The target is a hydrogenase maturation protease from the TACK group.

Target sequence: MKYLIACLGSPLMGDDSIGLAVAHELAKRGYEVVACGSDLSPVLTRMEDIDLLIVVDAIDLGAKPGSVFVLKLEEVNEVPARTSHTIGVISMLKIMMKVFQKPMDTYLVGVQPERVKHSTELTPKVRLAINEVVVKVEELIKEFQENKS

Starting binder sequence: MRRRSERSERFERRIDAVDRKLREAMRGFGSRREAREFAQAVFRRFGREIRRRDLDPDEVLDLLFEIMEEERRRFQ

The two are predicted to dock like this:
């Protein structure tokens, strides 16, 4: 029973890079993580071998900046999203699961961005969310492993 | 658990339509590896475009159909 953490982000685009910052922290802690840039195509090479996929990204749901969301993909039936980015990520994940017909638990762990503009830095509220995201990811993995024991 | 809405049902039907279309396109390749490379190219472009453009929900999946068709021609 294997997991993968896939972190999305556009480097140099402010809060849109939160997934990359999380990927750095998770890699330091020894987790199986891949930094995917702007798309999930690297996940396609791993799908047959994993049972849990955790996707980390900036997700705009109209909440307060820095809010952290944990969405189980199969329970998302409509998207109250504010951007094509968020709608697109959820749509892409759903289509990938259907097309490749792989039964796999999939979660999207998102952070509400404050500013997505050309910048090398996360806004303070989004930067502070990094630790909460890491904790949520660790909890999902622990839950998954405990359900298999 | 919330009651399913007409919007939710429409979203799922559109996902199913894209799934069918993508699988149909993938069947046109001679090997599983070629079909996978095609799908990867489609998802890579889609992932890049949804972060660059500001589209409404209905236009997001139309973009995916457009990308699929363009990539199919490229792989011919």
């Amino acid at each position: 029973m294997k997991y993968l953490i896939a972190c999305l982000g556009s480097p140099l685009m402010g809060d849109d890079s939160i997934g990359l910052a999380v990927a750095h922290e998770l890699a330091k802690r020894g987790y199986e993580v891949v930094a995917c840039g702007s798309d999930l195509s690297p996940v396609l090479t791993r799908m047959e071998d994993i049972d849990l996929l955790i996707v980390v990204d900036a997700i705009d749901l109209g909440a307060k900046p820095g809010s952290v969301f944990v969405l189980k993909l199969e329970e998302v039936n409509e998207v109250p999203a504010r951007t094509s980015h968020t709608i697109g990520v959820i749509s892409m994940l759903k289509i990938m699961m259907k097309v490749f017909q792989k039964p796999m638990d999939t979660y999207l762990v998102g952070v509400q961005p404050e500013r997505v503009k050309h910048s090398t830095e996360l806004t303070p509220k989004v930067r502070l969310a990094i630790n909460e995201v890491v904790v949520k990811v660790e909890e999902l993995i622990k839950e998954f492993q405990e359900n298999k024991s | 658990m919330r009651r399913r809405s007409e919007r939710s049902e429409r979203f799922e039907r559109r996902i199913d339509a894209v799934d069918r279309k993508l699988r149909e396109a993938m069947r046109g390749f001679g090997s599983r590896r070629e079909a996978r490379e095609f799908a990867q190219a489609v998802f890579r472009r889609f992932g890049r475009e949804i972060r660059r453009r500001d589209l409404d929900p209905d236009e997001v999946l139309d973009l995916l159909f457009e990308i699929m068709e363009e990539e199919r021609r490229r792989f011919q």

Every structure and outcome here was computed rather than measured, so the effects are plausible but unverified predictions.

The first candidate carried I50S, and its predicted interaction kept the strength of the starting design. In the binder's second helix, I50 had rested against the target's H85, G88 and V89. Serine gave up that packing but kept the backbone hydrogen bonds to the target's S84 and H85, suggesting that the main chain mattered more here than the side chain. The start remained the working design.

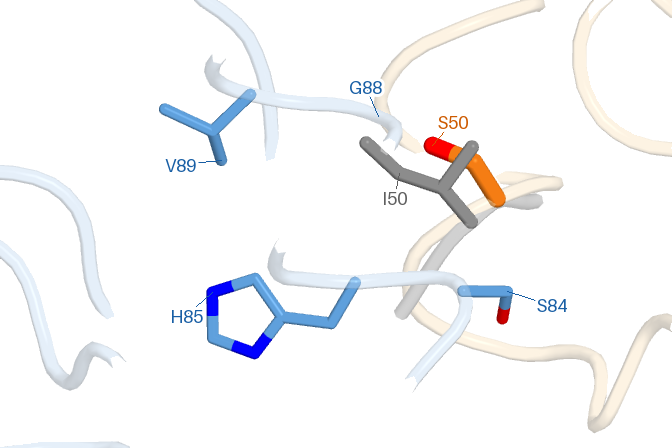
I50S beside the target's S84, H85, G88 and V89, with the old side chain in gray, the new one in orange and target residues in blue. Each close-up shows one of several predicted models, with close polar atoms joined by dashes; the text counts only contacts that most of the models share.

When it came to R48Q, predicted binding stayed where it was. This second-helix arginine only grazed the target's S38, and glutamine did the same. The positive charge seemed to contribute little, and the edit was not kept.

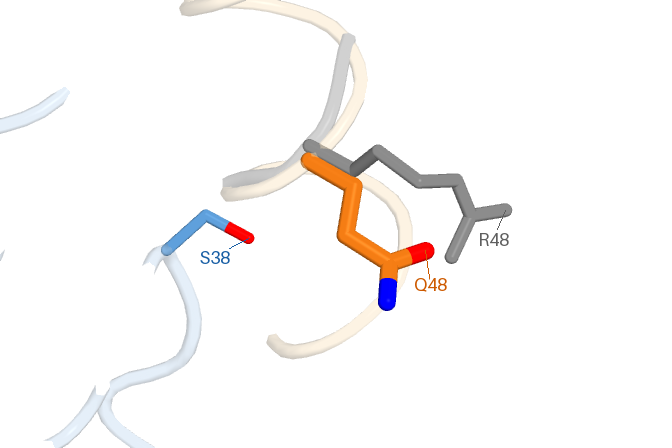
R48Q near the target's S38.

Next came R32K together with R51K, and relative to the working design, modelled binding deteriorated. Both sit in the second helix, where position 32 just brushed the target's E48 with either side chain. R51 had formed salt bridges with the target's D16 and D57 and hydrogen bonds with its S10 and H85. Lysine, with fewer hydrogen bond donors, kept the links to D16 and S10 but lost the bridge to D57 and the bond to H85. That made R51K the likelier culprit, though it was not tested alone, and both edits were dropped.

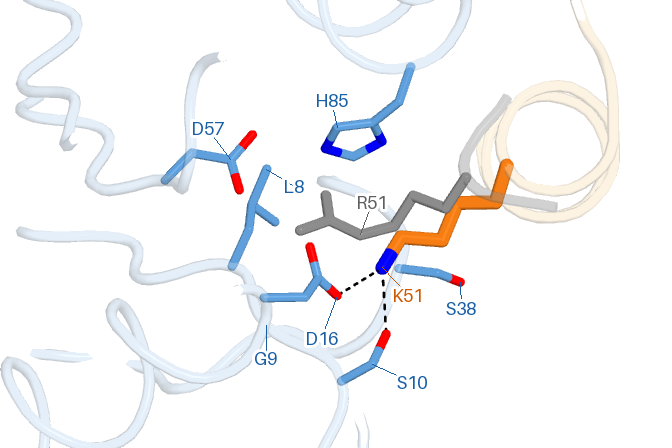
R51K among the target's S10, D16, S38, D57 and H85.

Compared with the working design, the binder carrying R51Y showed a loss of predicted affinity. Tyrosine lay against the target's G9, S38 and H85 but made none of arginine's salt bridges or hydrogen bonds. The neighboring binder residue I50 also lost its backbone bond to H85. A rigid, bulky ring may fit this polar pocket poorly, and arginine stayed.

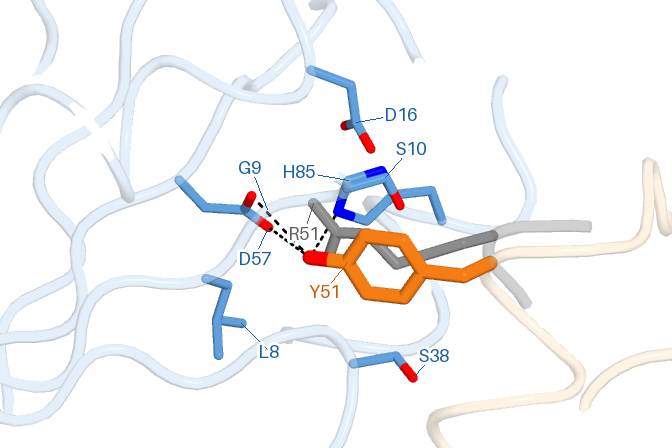
R51Y among the target's G9, S10, D16, S38, D57 and H85.

The binder with D19T was predicted to outbind the working design. In the first helix, D19 had sat against the target's K98 and V99 and hydrogen bonded to the backbone of V99. Threonine kept the packing and lost the bond, so the gain did not come from added contacts. Perhaps a neutral side chain was easier to bury beside valine and the hydrocarbon stem of lysine. This candidate became the working design.

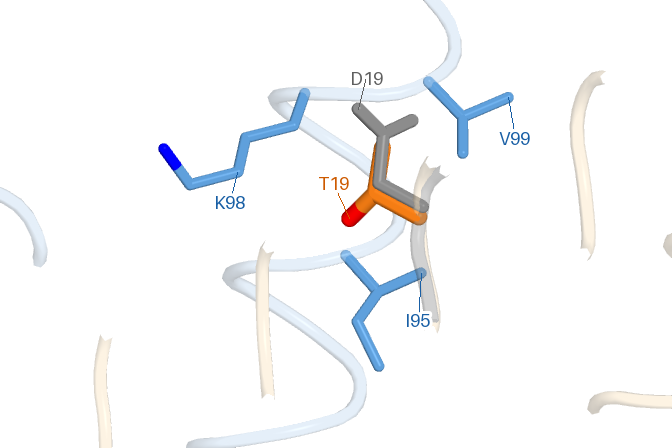
D19T beside the target's I95, K98 and V99.

The modelled interaction of the F46L variant lost strength against the working design. From the second helix, F46 had covered the target's G88 and M92, whereas leucine reached only M92. Glycine leaves a flat patch on a helix surface, which a broad aromatic ring probably fills better. The binder's M26 also lost touch with the target's V99 and F100, and phenylalanine was retained.

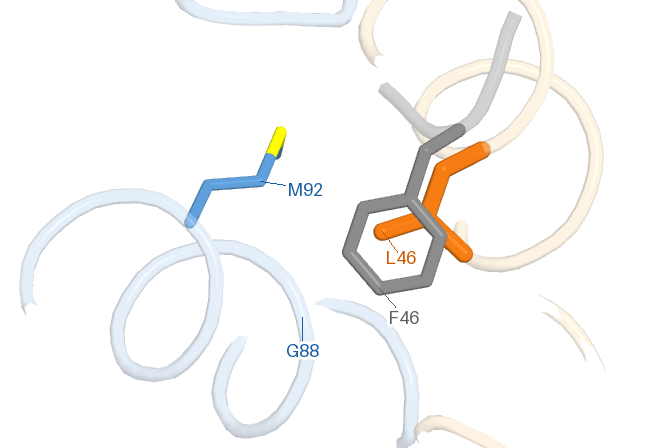
F46L beside the target's G88 and M92.

With L22I and R51P together, predicted binding held level. In the first helix, isoleucine met the target's V99 just as leucine had. Proline surrendered the salt bridges to the target's D16 and D57 and only skimmed its S38, while the binder's R23 gained contacts with the target's V99 and Q101. Those gains may have compensated, or a small residue at 51 may be easier to accommodate than an ill-fitting large one. Neither edit was carried forward.

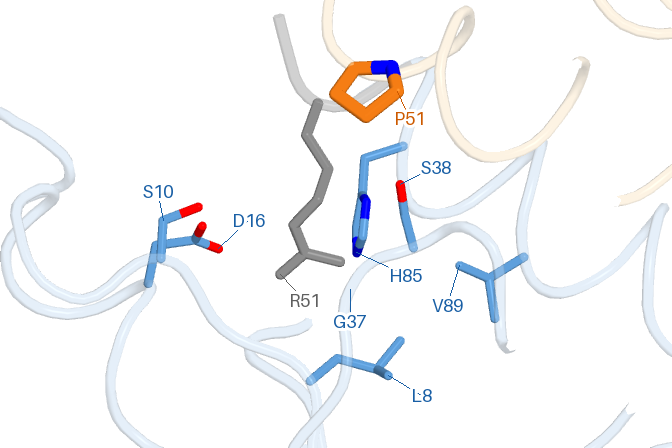
R51P near the target's S10, D16, S38 and H85.

The next candidate combined R23K and A39L, and computed binding improved on the working design. In the first helix, K23 preserved arginine's hydrogen bond to the backbone of the target's K98 and added contact with its V99. In the second, A39 had hardly reached the target's L44, but leucine settled against both L44 and F100. Filling that hydrophobic gap is an appealing explanation, although the credit belongs to the pair. Both edits joined D19T in the working design.

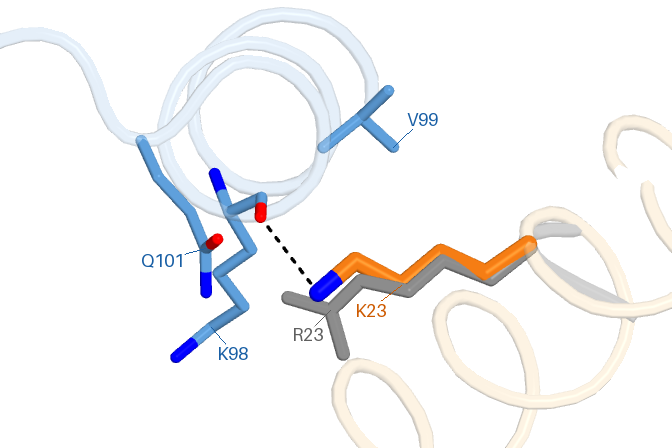
R23K beside the target's K98, V99 and Q101.

Compared with this working design, the binder carrying F43M showed no change in predicted affinity. F43, in the second helix, had nestled among the target's S41, L44, M92 and M96. Methionine exchanged the M96 contact for one with the target's L40 and kept the rest. The patch appeared to accept a large nonpolar side chain with or without a ring, and F43 stayed.

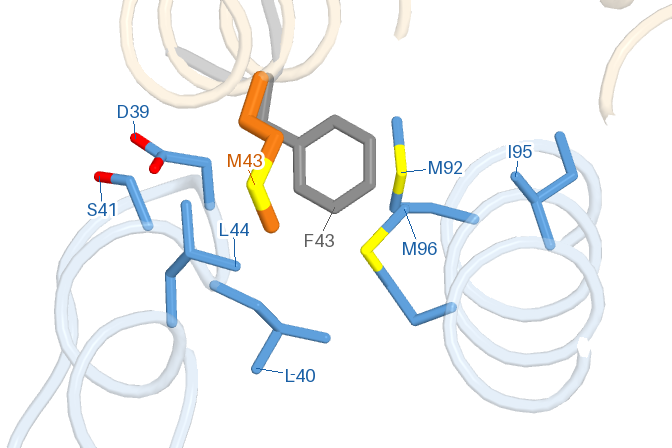
F43M among the target's L40, S41, L44, M92 and M96.

The binder with R3E matched the working design in modelled binding. Position 3 lies in the loop at the start of the binder, and neither side chain made lasting contact with the target. Some backbone hydrogen bonds shifted elsewhere, but reversing this remote charge brought no benefit and was not adopted.

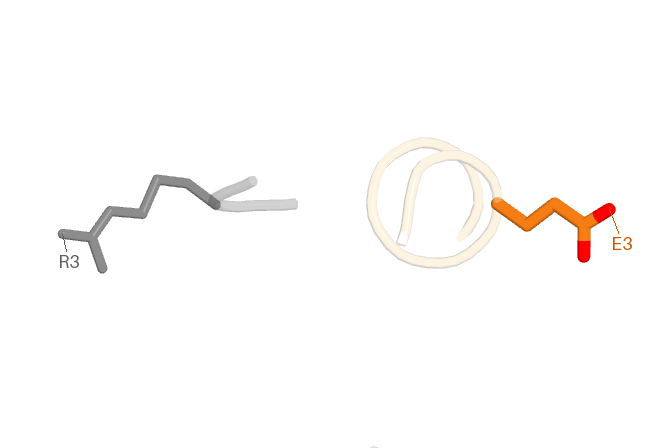
R3E, with the old binder laid onto the new pose and no target residue close enough to be drawn.

The I15V variant's predicted interaction was about as strong as the working design's. From the first helix, I15 had touched the target's S91, K94, I95 and K98, while the shorter valine reached only K98. The contacts do not explain why so much packing could go at no apparent cost. Isoleucine remained.

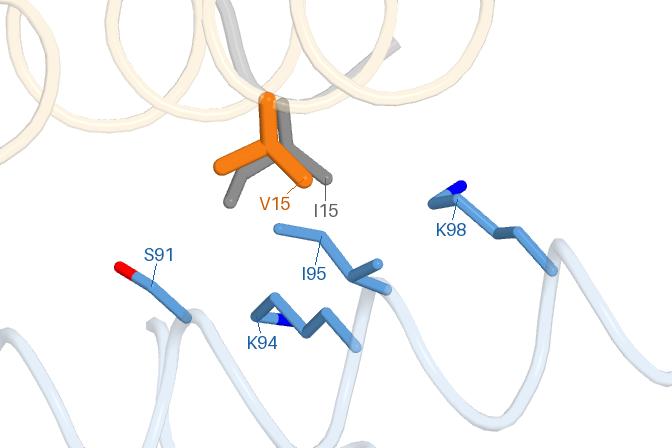
I15V beside the target's S91, K94, I95 and K98.

As for K23R paired with R51Q, expected binding did not move. The restored R23 still touched the target's V99, and its hydrogen bond went to the backbone of V99 instead of K98. Glutamine at 51 kept contact with the target's S38 but lost the bridges to its D16 and D57. As with proline, a shorter neutral residue was tolerated alongside another edit, so those bridges seemed less essential than they looked. The working design was unchanged.

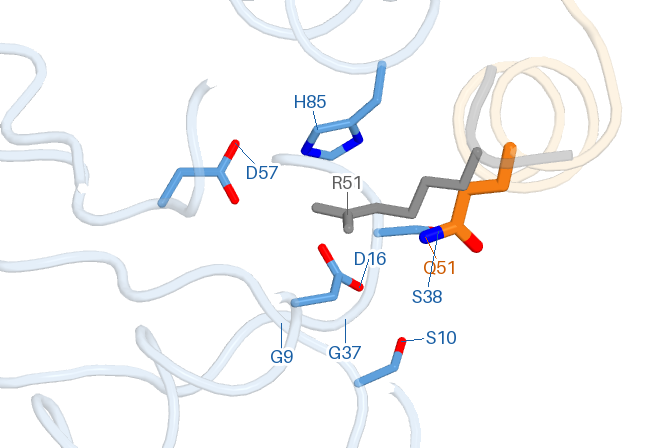
R51Q among the target's S10, D16, S38, D57 and H85.

Then came G47D, and relative to the working design, predicted binding declined. This second-helix glycine had lain lightly against the target's S38 and D39. Aspartate pressed against both and hydrogen bonded to S38, but it also placed a negative charge beside that of D39, and the binder's I50 lost its backbone bond to the target's H85. Repulsion or crowding probably outweighed the new bond, and glycine was kept.

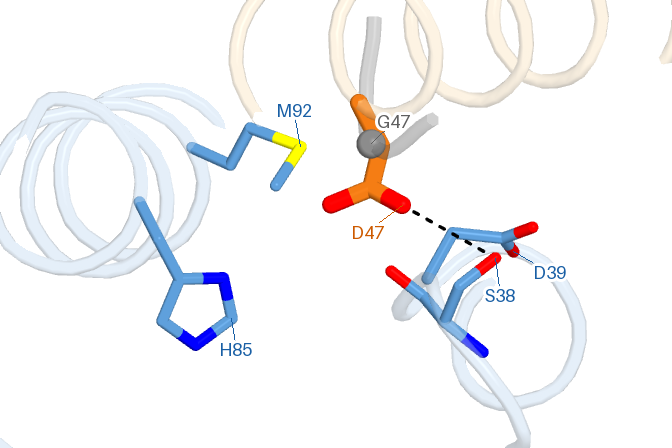
G47D near the target's S38, D39, H85 and M92.

Against the working design, the binder carrying L61M showed no shift in computed affinity. In the third helix, leucine and methionine alike made only glancing contact with the target's S91. Swapping similar nonpolar residues at the rim of the interface apparently mattered little, and the edit was set aside.

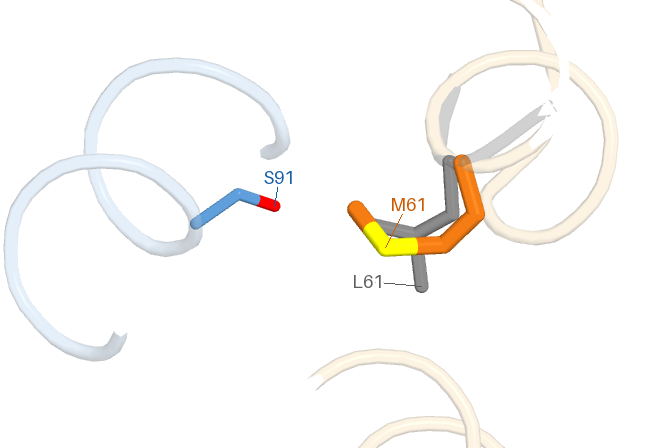
L61M near the target's S91.

The binder with T19V was predicted to bind about as well as the working design. Valine kept threonine's contact with the target's K98 and added one with its I95. The two residues are similar in shape, so the tie suggested that the hydroxyl was dispensable. It also fitted the idea that the earlier gain here came from replacing aspartate with something small and neutral. T19 stayed.

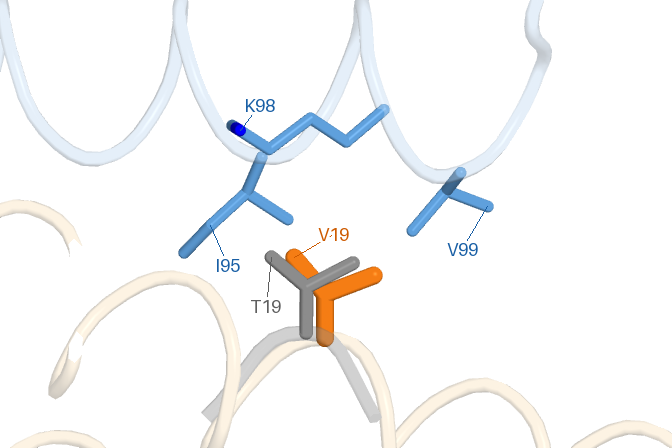
T19V beside the target's I95, K98 and V99.

The Q40N variant's modelled interaction was weaker than the working design's. In the second helix, Q40 had hydrogen bonded to the backbone of the target's S41 and lain against S41 and L44. Asparagine offers the same amide on a chain one carbon shorter, and it lost the bond and scarcely reached either residue. Length seemed to be what counted, and glutamine was retained.

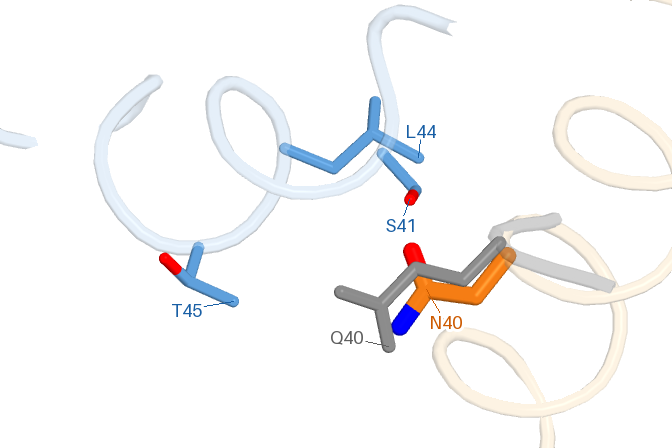
Q40N near the target's S41, L44 and T45.

When L39Y and F46D were made together, predicted binding got far worse. The model could not place this binder reliably, so there were no new contacts to read. Previously, L39 had met the target's L44 and F100, and F46 its G88 and M92. Tyrosine may have been too large for the first site, and aspartate would bring a charge to the nonpolar second one. The blame could not be divided, and both edits were discarded.

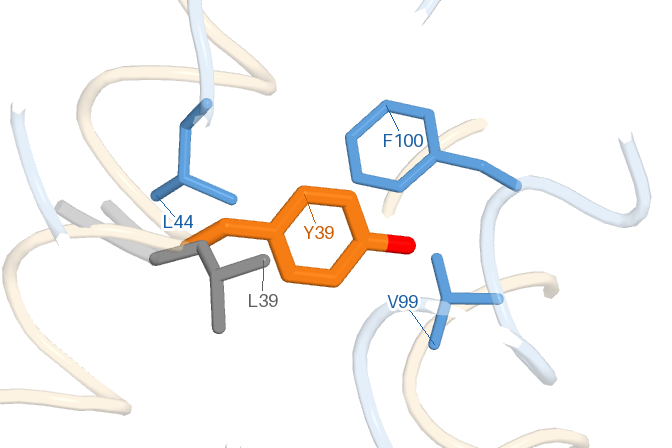
L39Y with the target's L44, V99 and F100.

With I15L and V60S combined, computed binding persisted at the working design's level. Leucine at 15 held on to the target's S91, K94 and I95 but not K98. In the third helix, V60 had leaned on the target's S84 and I87, which serine only brushed. The binder's L22 and F43 picked up contact with the target's I95, possibly offsetting these losses. Neither edit was kept.

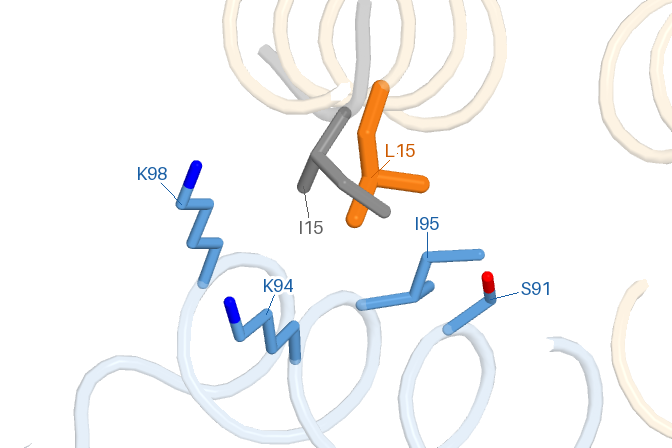
I15L beside the target's S91, K94, I95 and K98.

The best design overall carried D19T, R23K and A39L. It was predicted to bind far better than the start, and the model was confident of its interface.

Final binder sequence: MRRRSERSERFERRIDAVTRKLKEAMRGFGSRREAREFLQAVFRRFGREIRRRDLDPDEVLDLLFEIMEEERRRFQ

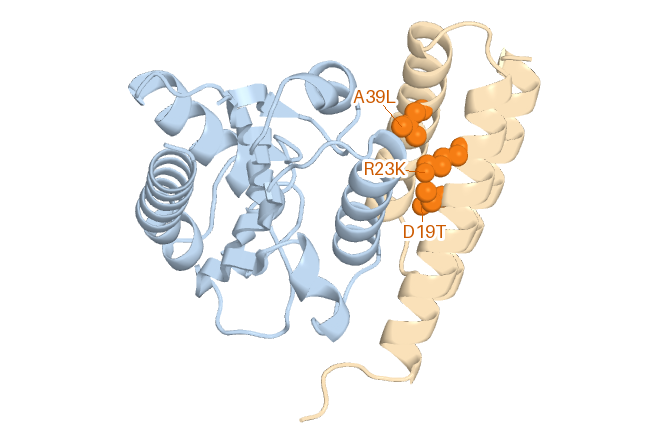
The whole final complex, with the target in pale blue, the binder in pale orange and the side chains that differ from the start as orange spheres.

The predictions favor a binder whose second helix covers the target's nonpolar surface. That means phenylalanine at 46 over the target's G88 and M92, a large hydrophobic residue such as phenylalanine or methionine at 43 against its L44 and M92, and leucine at 39 against its L44 and F100. Glutamine at 40 has the reach to bond to the target's S41 backbone, and glycine at 47 leaves room beside its D39.

On the first helix, the predictions favor a small neutral residue at 19, threonine or valine, beside the target's K98. Lysine at 23, which arrived together with L39, bonds to the backbone of that same target residue. Arginine at 51 suits the pocket formed by the target's D16 and D57, although proline and glutamine were tolerated in paired edits. Binder positions 3, 15, 48, 50 and 61 accepted the substitutions tried.

The modelled results argue against aspartate at 19 or 47, a shorter amide at 40, leucine at 46 and tyrosine at 51. They also disfavor R32K with R51K and, most strongly, L39Y with F46D.